# Substitutions in a nanobody against a glutathione binding-like protein

Target, an Aeromonas glutathione binding-like protein (possibly a single domain of it): MITRSVHKQQAQIWFDKLDARLAEVPYIAGERFTIADILALCTIDFGKVVGLRITPEQPHLQDWHDRVSARSSAQA

Starting nanobody (VHH): QVQLQESGGGLVQAGGSLRLSCAASGSTIDNQLMTWYRQAPGKQREWVATMYRNGVLRYASSVEGRFTLSRDNAKNTVYLQMNSLKPEDTAVYYCNLLPGGRPYWGQGTQVTVSS

Predicted starting complex, target first:
């Protein structure tokens, strides 16, 4: 129980770090879309299975997720 | 080429009000992510409020109920109405816009709230 809460807290810290990065650059690796964005997207989407969500305090991460998800859908 | 200019900061007594403006050029603000941050000396930048692309508004708990976002598309400007100001609201306020996901920042406007 407490271990799951600690894991969610650690994941939210990582989300906060990604959000801060995406306030400065459009994609995880910088100026262009790369495999790093695909890996991050998959990781975040898997987190939804365990109730982990992007929060309102993470607007750049939410915007990035919306943009990258649209690209992945078009590539499929 | 995208430029943001914050204005409306100043010195005000506690309990007072200010309206900050973020005027954009080189990009429309319509359907854009627009965020206000603030940074007090010696502290990390703090999220204040966001207008999402779909028009949804979100506020930090420390300002909710006191601060209000709005926009004027004809003037290509977003506003932050700040009421019931407290000394802890003292900071440089920055606006941020993400056209196409690329972040642009203004230079900031100083808000000082005296007791």
């Amino acid at each position: 129980m407490i271990t799951r809460s600690v894991h969610k807290q650690q994941a939210q810290i990582w989300f906060d770090k990604l959000d801060a990065r995406l306030a400065e650059v459009p994609y995880i690796a910088g100026e262009r879309f790369t495999i790093a964005d695909i890996l991050a997207l998959c990781t975040i989407d898997f987190g939804k299975v365990v109730g982990l969500r992007i929060t309102p305090e993470q607007p750049h991460l939410q915007d990035w997720h919306d943009r990258v998800s649209a690209r992945s859908s078009a590539q499929a | 080429q995208v430029q943001l200019q914050e204005s409306g900061g100043g010195l005000v007594q506690a309990g007072g009000s200010l309206r900050l403006s973020c005027a954009a050029s080189g990009s429309t603000i319509d359907n854009q992510l627009m965020t206000w941050y603030r940074q007090a000396p010696g502290k990390q930048r703090e999220w204040v409020a966001t207008m999402y692309r779909n028009g949804v508004l979100r506020y930090a708990s420390s300002v909710e109920g006191r601060f209000t976002l709005s926009r004027d598309n004809a003037k290509n400007t977003v506003y932050l109405q700040m009421n019931s100001l407290k000394p802890e609201d003292t900071a440089v306020y920055y606006c941020n816009l993400l056209p196409g996901g690329r972040p642009y920042w203004g230079q900031g406007t100083q808000v000082t709230v005296s007791s």

The target site comprised helical residues Asp19, Leu22 to Glu24, Pro59, His60, Gln62, Asp63 and Arg67, and loop residues Val25 to Tyr27, Glu31, Pro56 and Glu57. Below, residues belong to the binder unless identified as the target's. Numbering runs sequentially along each chain, without an antibody scheme.

Binding was never measured; every structure and outcome here is a computer prediction. Each step modified the running best, initially the starting nanobody.

## 1. R53D+G101P

Against the running best, R53D+G101P likely lost heavily on binding. Arg53 in CDR2 had formed a salt bridge with target Asp63, while Gly101 in CDR3 had grazed target Pro26, Asp63 and Arg67. The variant could not be placed reliably. Aspartate may have turned attraction into repulsion, or proline may have distorted the loop. The pair was discarded.

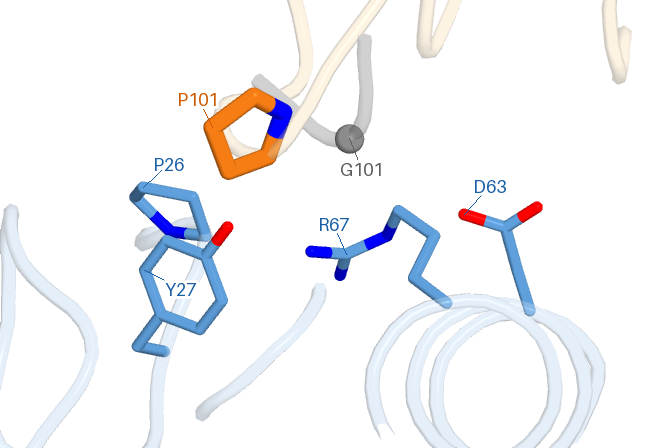
G101P, overlaid on the earlier pose near target Pro26, Tyr27, Asp63 and Arg67, with the old side chain gray, the new one orange and target residues blue. Throughout, dashed lines are the polar contacts of just the one model drawn; the text follows the consensus of the predictions, so the two can differ.

## 2. G101K

The G101K variant looked, in the model, like a better binder than the running best. Where glycine had offered almost no surface, Lys101 lay against target Pro26, Tyr27 and Arg67. Lysine's flexible hydrocarbon stem can cover rings while its charge stays in water, a plausible source of the gain. Asn96 also acquired a hydrogen bond to the backbone of target Ala23. G101K became the running best.

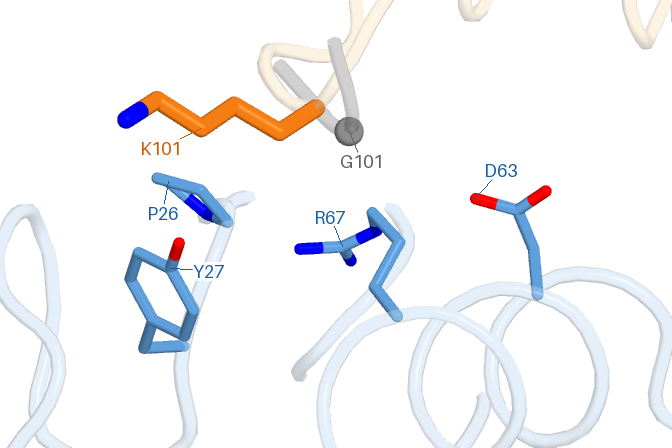
G101K beside target Pro26, Tyr27, Asp63 and Arg67.

## 3. G100W

With G100W, the predicted affinity fell sharply. Gly100 in CDR3 had only brushed target Asp63 and Arg67, and tryptophan left no dependable binding arrangement. Such slight contacts do not explain the loss, though the loop may have needed glycine's backbone freedom. Gly100 stayed.

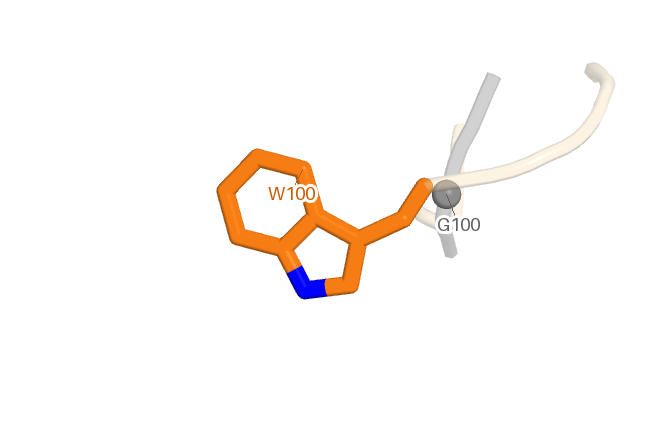
G100W overlaid on the earlier pose, with no target residue near enough to draw.

## 4. K101R

There was reason to expect that K101R made binding much weaker. Lysine's packing against target Pro26, Tyr27 and Arg67 gave way to an uncertain complex. Both side chains are positive, so charge alone cannot account for lysine's advantage. Arginine's broad guanidinium group perhaps fitted poorly beside target Arg67. Lys101 was retained.

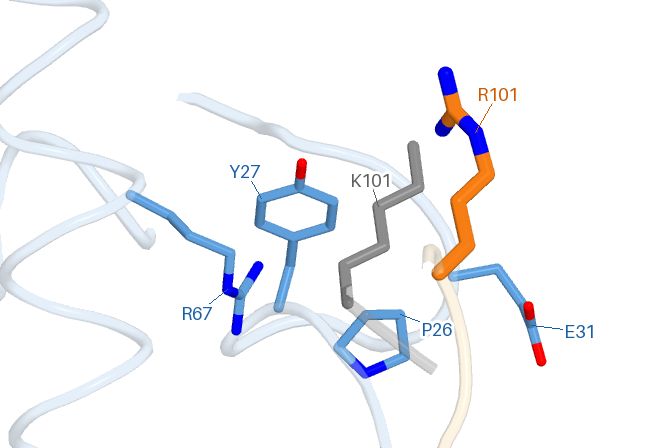
K101R with target Pro26, Tyr27, Glu31 and Arg67.

## 5. P103K

For the P103K variant, the computed strength of binding shrank. Pro103 in CDR3 had rested on target Ala23, Glu24 and Val25, whereas lysine only skimmed Glu24. The binder shifted, and framework Tyr37 lost its hydrogen bond to target His60. An opposite charge apparently could not replace proline's compact fit, and proline stayed.

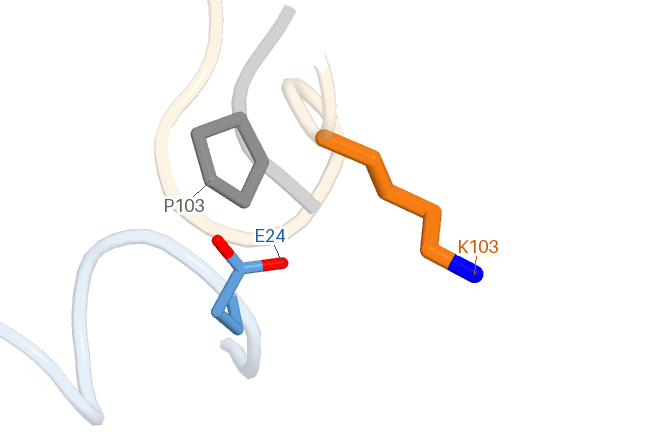
P103K near target Glu24, with the old binder overlaid on the new pose.

## 6. P103D

The complex with the P103D variant was predicted to bind far less tightly than the running best. No convincing pose emerged. Like lysine, aspartate removed the ring that had covered target Ala23 to Val25, and its negative charge may also have repelled target Glu24. It was dropped.

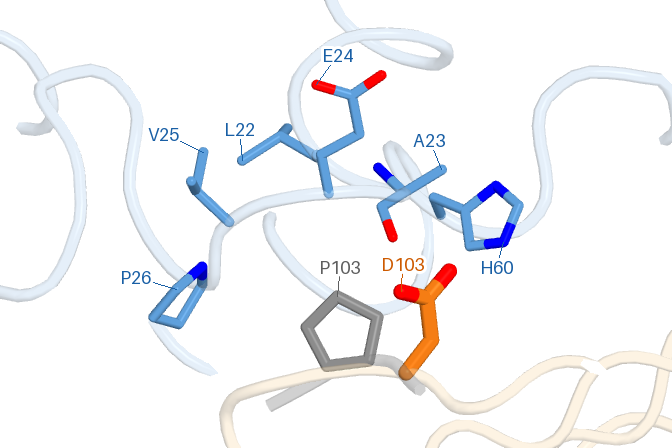
P103D with target Leu22 to Pro26 and His60.

## 7. L33P+Y52F+L98I

Against the running best, L33P+Y52F+L98I likely lost by a wide margin. Leu33 in CDR1 and Tyr52 in CDR2 had touched target Pro59, Tyr52 had hydrogen-bonded to the backbone of target Pro56, and Leu98 in CDR3 had met target Asp63. The variant's placement was unresolved. Losing the tyrosine hydroxyl or constraining the backbone with proline could have mattered, but no cause was isolated. None was kept.

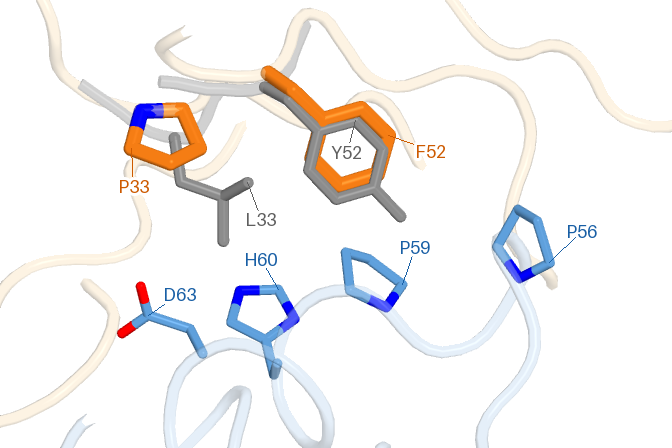
Y52F and L33P overlaid on the earlier pose near target Pro56, Pro59, His60 and Asp63.

## 8. N96D+L98R

The N96D+L98R variant looked like a much worse binder in the prediction. In CDR3, Asp96 kept asparagine's hydrogen bond to target His60 but lost the one to the target Ala23 backbone, probably because a carboxylate cannot donate to a carbonyl. Arg98 met target His60 instead of Asp63. The binder moved, breaking the salt bridge from framework Arg45 to target Glu24. Either substitution could have been responsible, and both were rejected.

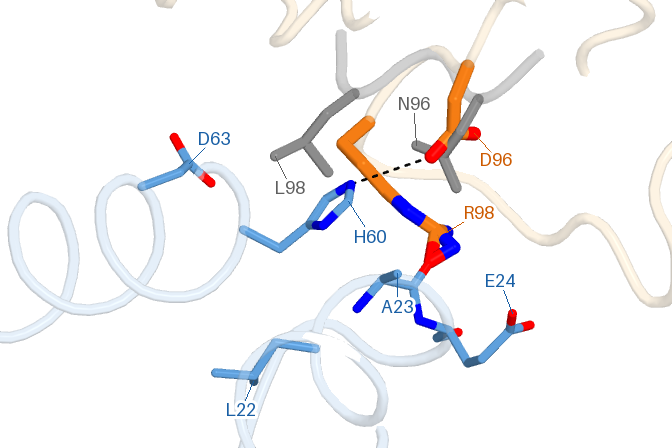
L98R and N96D with target Leu22, Ala23, Glu24, His60 and Asp63.

## 9. L33R+Y52V

With L33R+Y52V, the modelled affinity dropped steeply, and no trustworthy complex remained. Both original residues had packed against target Pro59. Arginine brought charge to that nonpolar ring, while valine lacked tyrosine's reach and its ability to bond to the target Pro56 backbone. Either could explain the loss, and the running best stood.

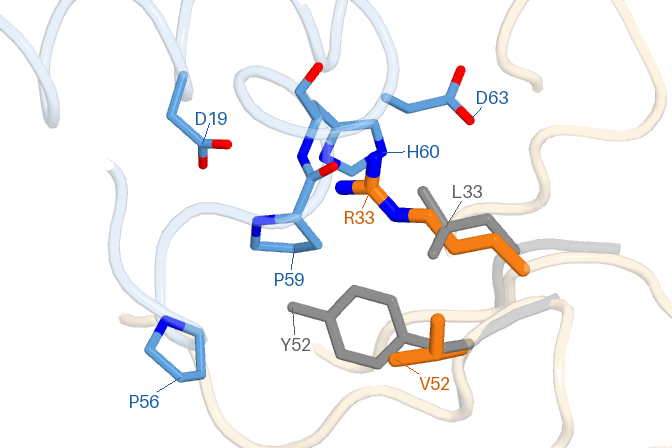
L33R and Y52V overlaid on the earlier pose near target Asp19, Pro56, Pro59, His60 and Asp63.

## 10. N96I

N96I was expected to make binding far weaker. Asn96 had linked target His60 and the Ala23 backbone through hydrogen bonds, which isoleucine's side chain cannot form, and the variant found no clear pose. Together with step 8, this suggested a need for a small amide here. Asn96 remained.

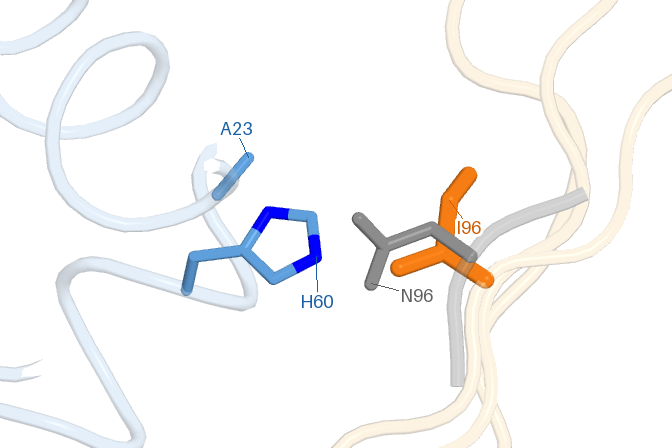
N96I with target Ala23 and His60.

## 11. T50L+R102S

For T50L+R102S, the predicted strength of binding shrank greatly. Thr50 in CDR2 had contacted target Pro59, and Arg102 in CDR3 had formed a salt bridge with target Glu31. The variant could not be positioned with confidence. Leucine may have crowded the proline, and serine could not supply the ion pair, but their effects were not separated. Neither was adopted.

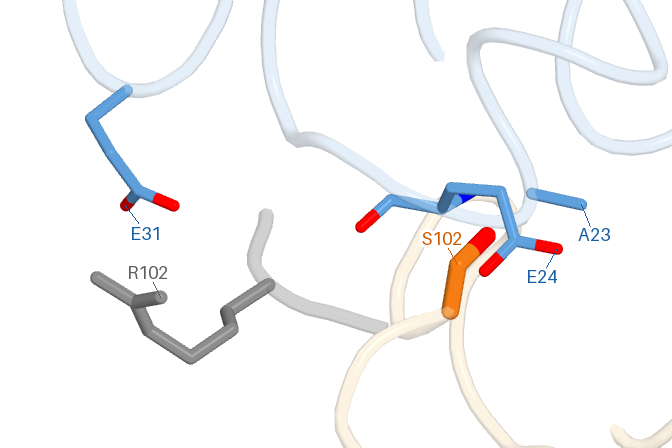
R102S overlaid on the earlier pose near target Ala23, Glu24 and Glu31.

## 12. Q32N+R58H

The Q32N+R58H complex was computed to bind more tightly than the running best. Position 32 in CDR1 had no persistent target contact before or after, and His58 in CDR2 touched target Pro56 as arginine had. Leu33 gained contact with target His60, but these small differences offer no clear explanation. The pair was carried forward.

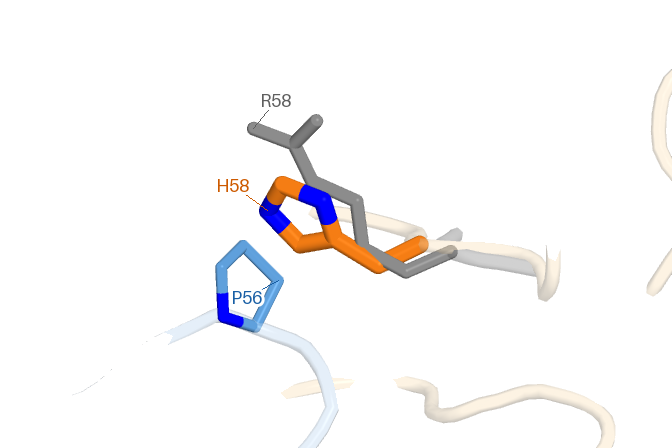
R58H beside target Pro56.

## 13. L33N+R102L+P103G

Against the running best, L33N+R102L+P103G likely lost badly on binding, with no credible pose. Leu33 had covered target Pro59, His60 and Asp63, Arg102 had paired with target Glu31, and Pro103 had lain along target Ala23 to Pro26. The substitutions removed nonpolar surface, charge and rigidity together, so the blame could not be divided. All were discarded.

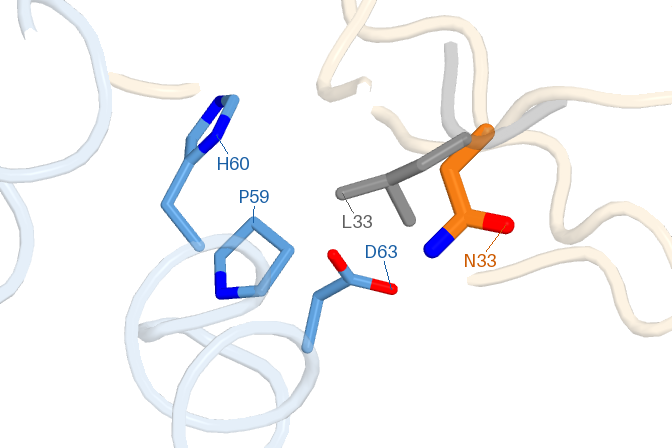
L33N overlaid on the earlier pose near target Pro59, His60 and Asp63.

## 14. I29F+L33F

The I29F+L33F variant looked like a far poorer binder in the model, and its position was uncertain. Ile29 in CDR1 had made no lasting target contact, whereas Leu33 had met target Pro59, His60 and Asp63. Added bulk could have disturbed either the loop's own packing or the interface. The running best was unchanged.

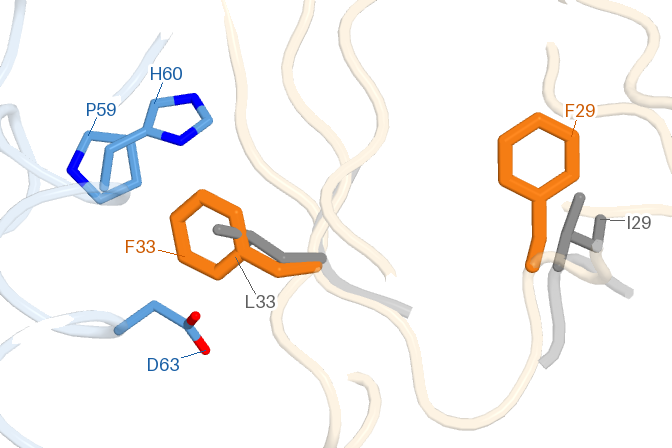
L33F and I29F overlaid on the earlier pose near target Pro59, His60 and Asp63.

## 15. N31H+L33F+H58R

With N31H+L33F+H58R, the predicted affinity rose. Phe33 covered target Pro59, His60 and Asp63 as leucine had, and an aromatic face plausibly suits proline and histidine rings. Position 31 in CDR1 stayed out of regular contact. The restored Arg58 no longer held target Pro56, and Tyr52 lost its hydrogen bond there.

No single substitution could be credited, but phenylalanine evidently could fit at 33, casting suspicion on I29F in step 14. This variant became the running best.

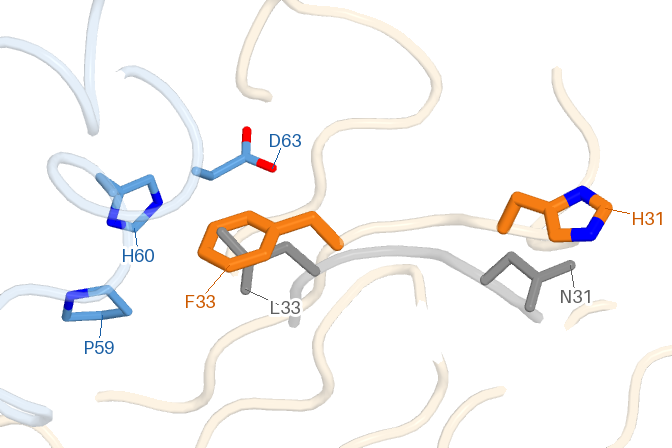
L33F and N31H with target Pro59, His60 and Asp63.

## 16. L98N

There was reason to expect that L98N left binding about as strong. Leucine had grazed target His60 and Asp63, and asparagine grazed Asp63 and Arg67. Lys101 lost its packing, while Asn96 gained packing on target His60 and Arg102 on target Pro26, possibly in compensation. Leu98 was kept.

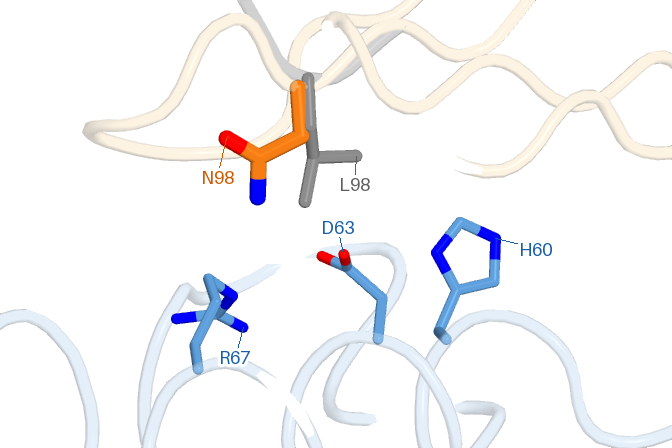
L98N with target His60, Asp63 and Arg67.

## 17. D30E+L98N

For D30E+L98N, the modelled strength of binding persisted at roughly the same level. Neither acid at position 30 in CDR1 engaged the target consistently, and Asn98 came with the same contact changes as in step 16. Lengthening this side chain thus seemed to matter little. The pair was not adopted.

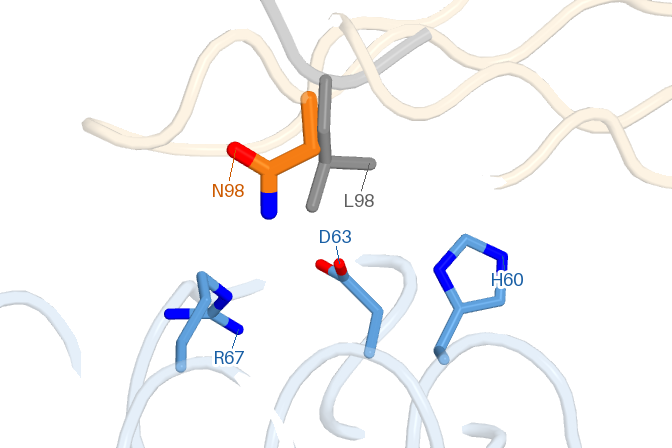
L98N in this variant, near target His60, Asp63 and Arg67.

## 18. F33L+K101G

The F33L+K101G complex was predicted to bind much less tightly than the running best. Leu33 retained target His60 and Asp63 but lost Pro59, and Gly101 merely brushed the area that lysine had covered. The loss agreed with step 2 on lysine's value, although phenylalanine's share remained unknown. Both reversions were rejected.

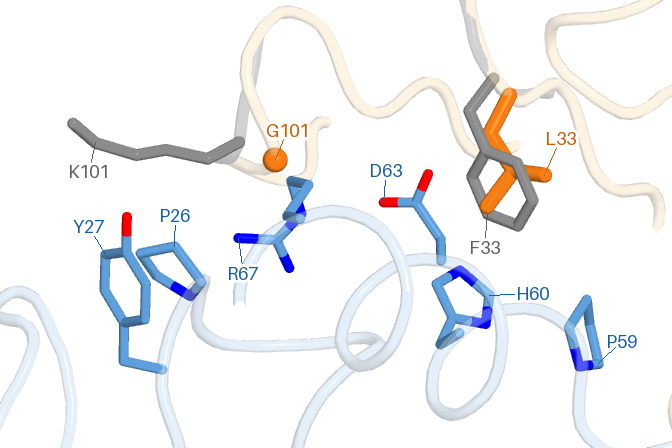
F33L and K101G with target Pro26, Tyr27, Pro59, His60, Asp63 and Arg67.

## The resulting design and what the target wants

The overall best came from step 15 and carried N31H, Q32N, L33F and G101K. It was predicted to bind far better than the start, with moderate confidence in the interface.

Final sequence: QVQLQESGGGLVQAGGSLRLSCAASGSTIDHNFMTWYRQAPGKQREWVATMYRNGVLRYASSVEGRFTLSRDNAKNTVYLQMNSLKPEDTAVYYCNLLPGKRPYWGQGTQVTVSS

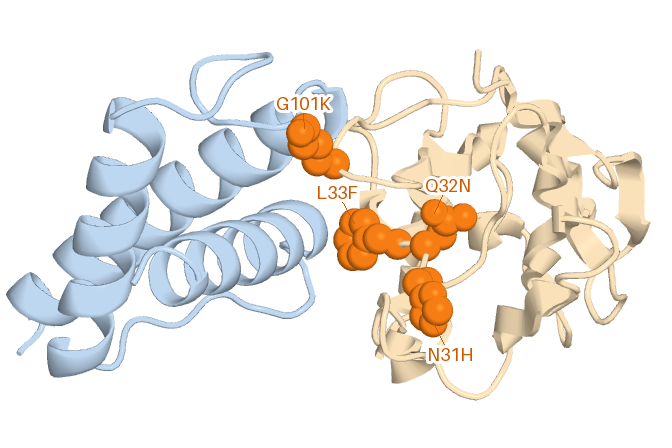
The final complex, with the target pale blue, the binder pale orange and side chains that differ from the start as orange spheres.

The predictions favored CDR3 residues fitted closely to the target: an amide at 96 bonding to target Ala23 and His60, glycine at 100, lysine at 101 against target Pro26 and Tyr27, and proline at 103 along target Ala23 to Pro26. Around target Pro59 and His60, they favored a nonpolar residue at 33, phenylalanine in the best design, with Thr50 and Tyr52 alongside, though these positions were only changed in combinations.

The favored design also kept salt bridges from Arg45, Arg53 and Arg102 to target Glu24, Asp63 and Glu31, respectively. Framework Tyr37 bonded to target His60, Trp47 covered target Pro56, Glu57 and Pro59, and Trp105 bonded to target Ala23 and Glu24. None of these was tested alone.

The predictions argued against isoleucine at 96, tryptophan at 100, arginine at 101 and either charge at 103, while tolerating glutamate at 30 and asparagine at 98.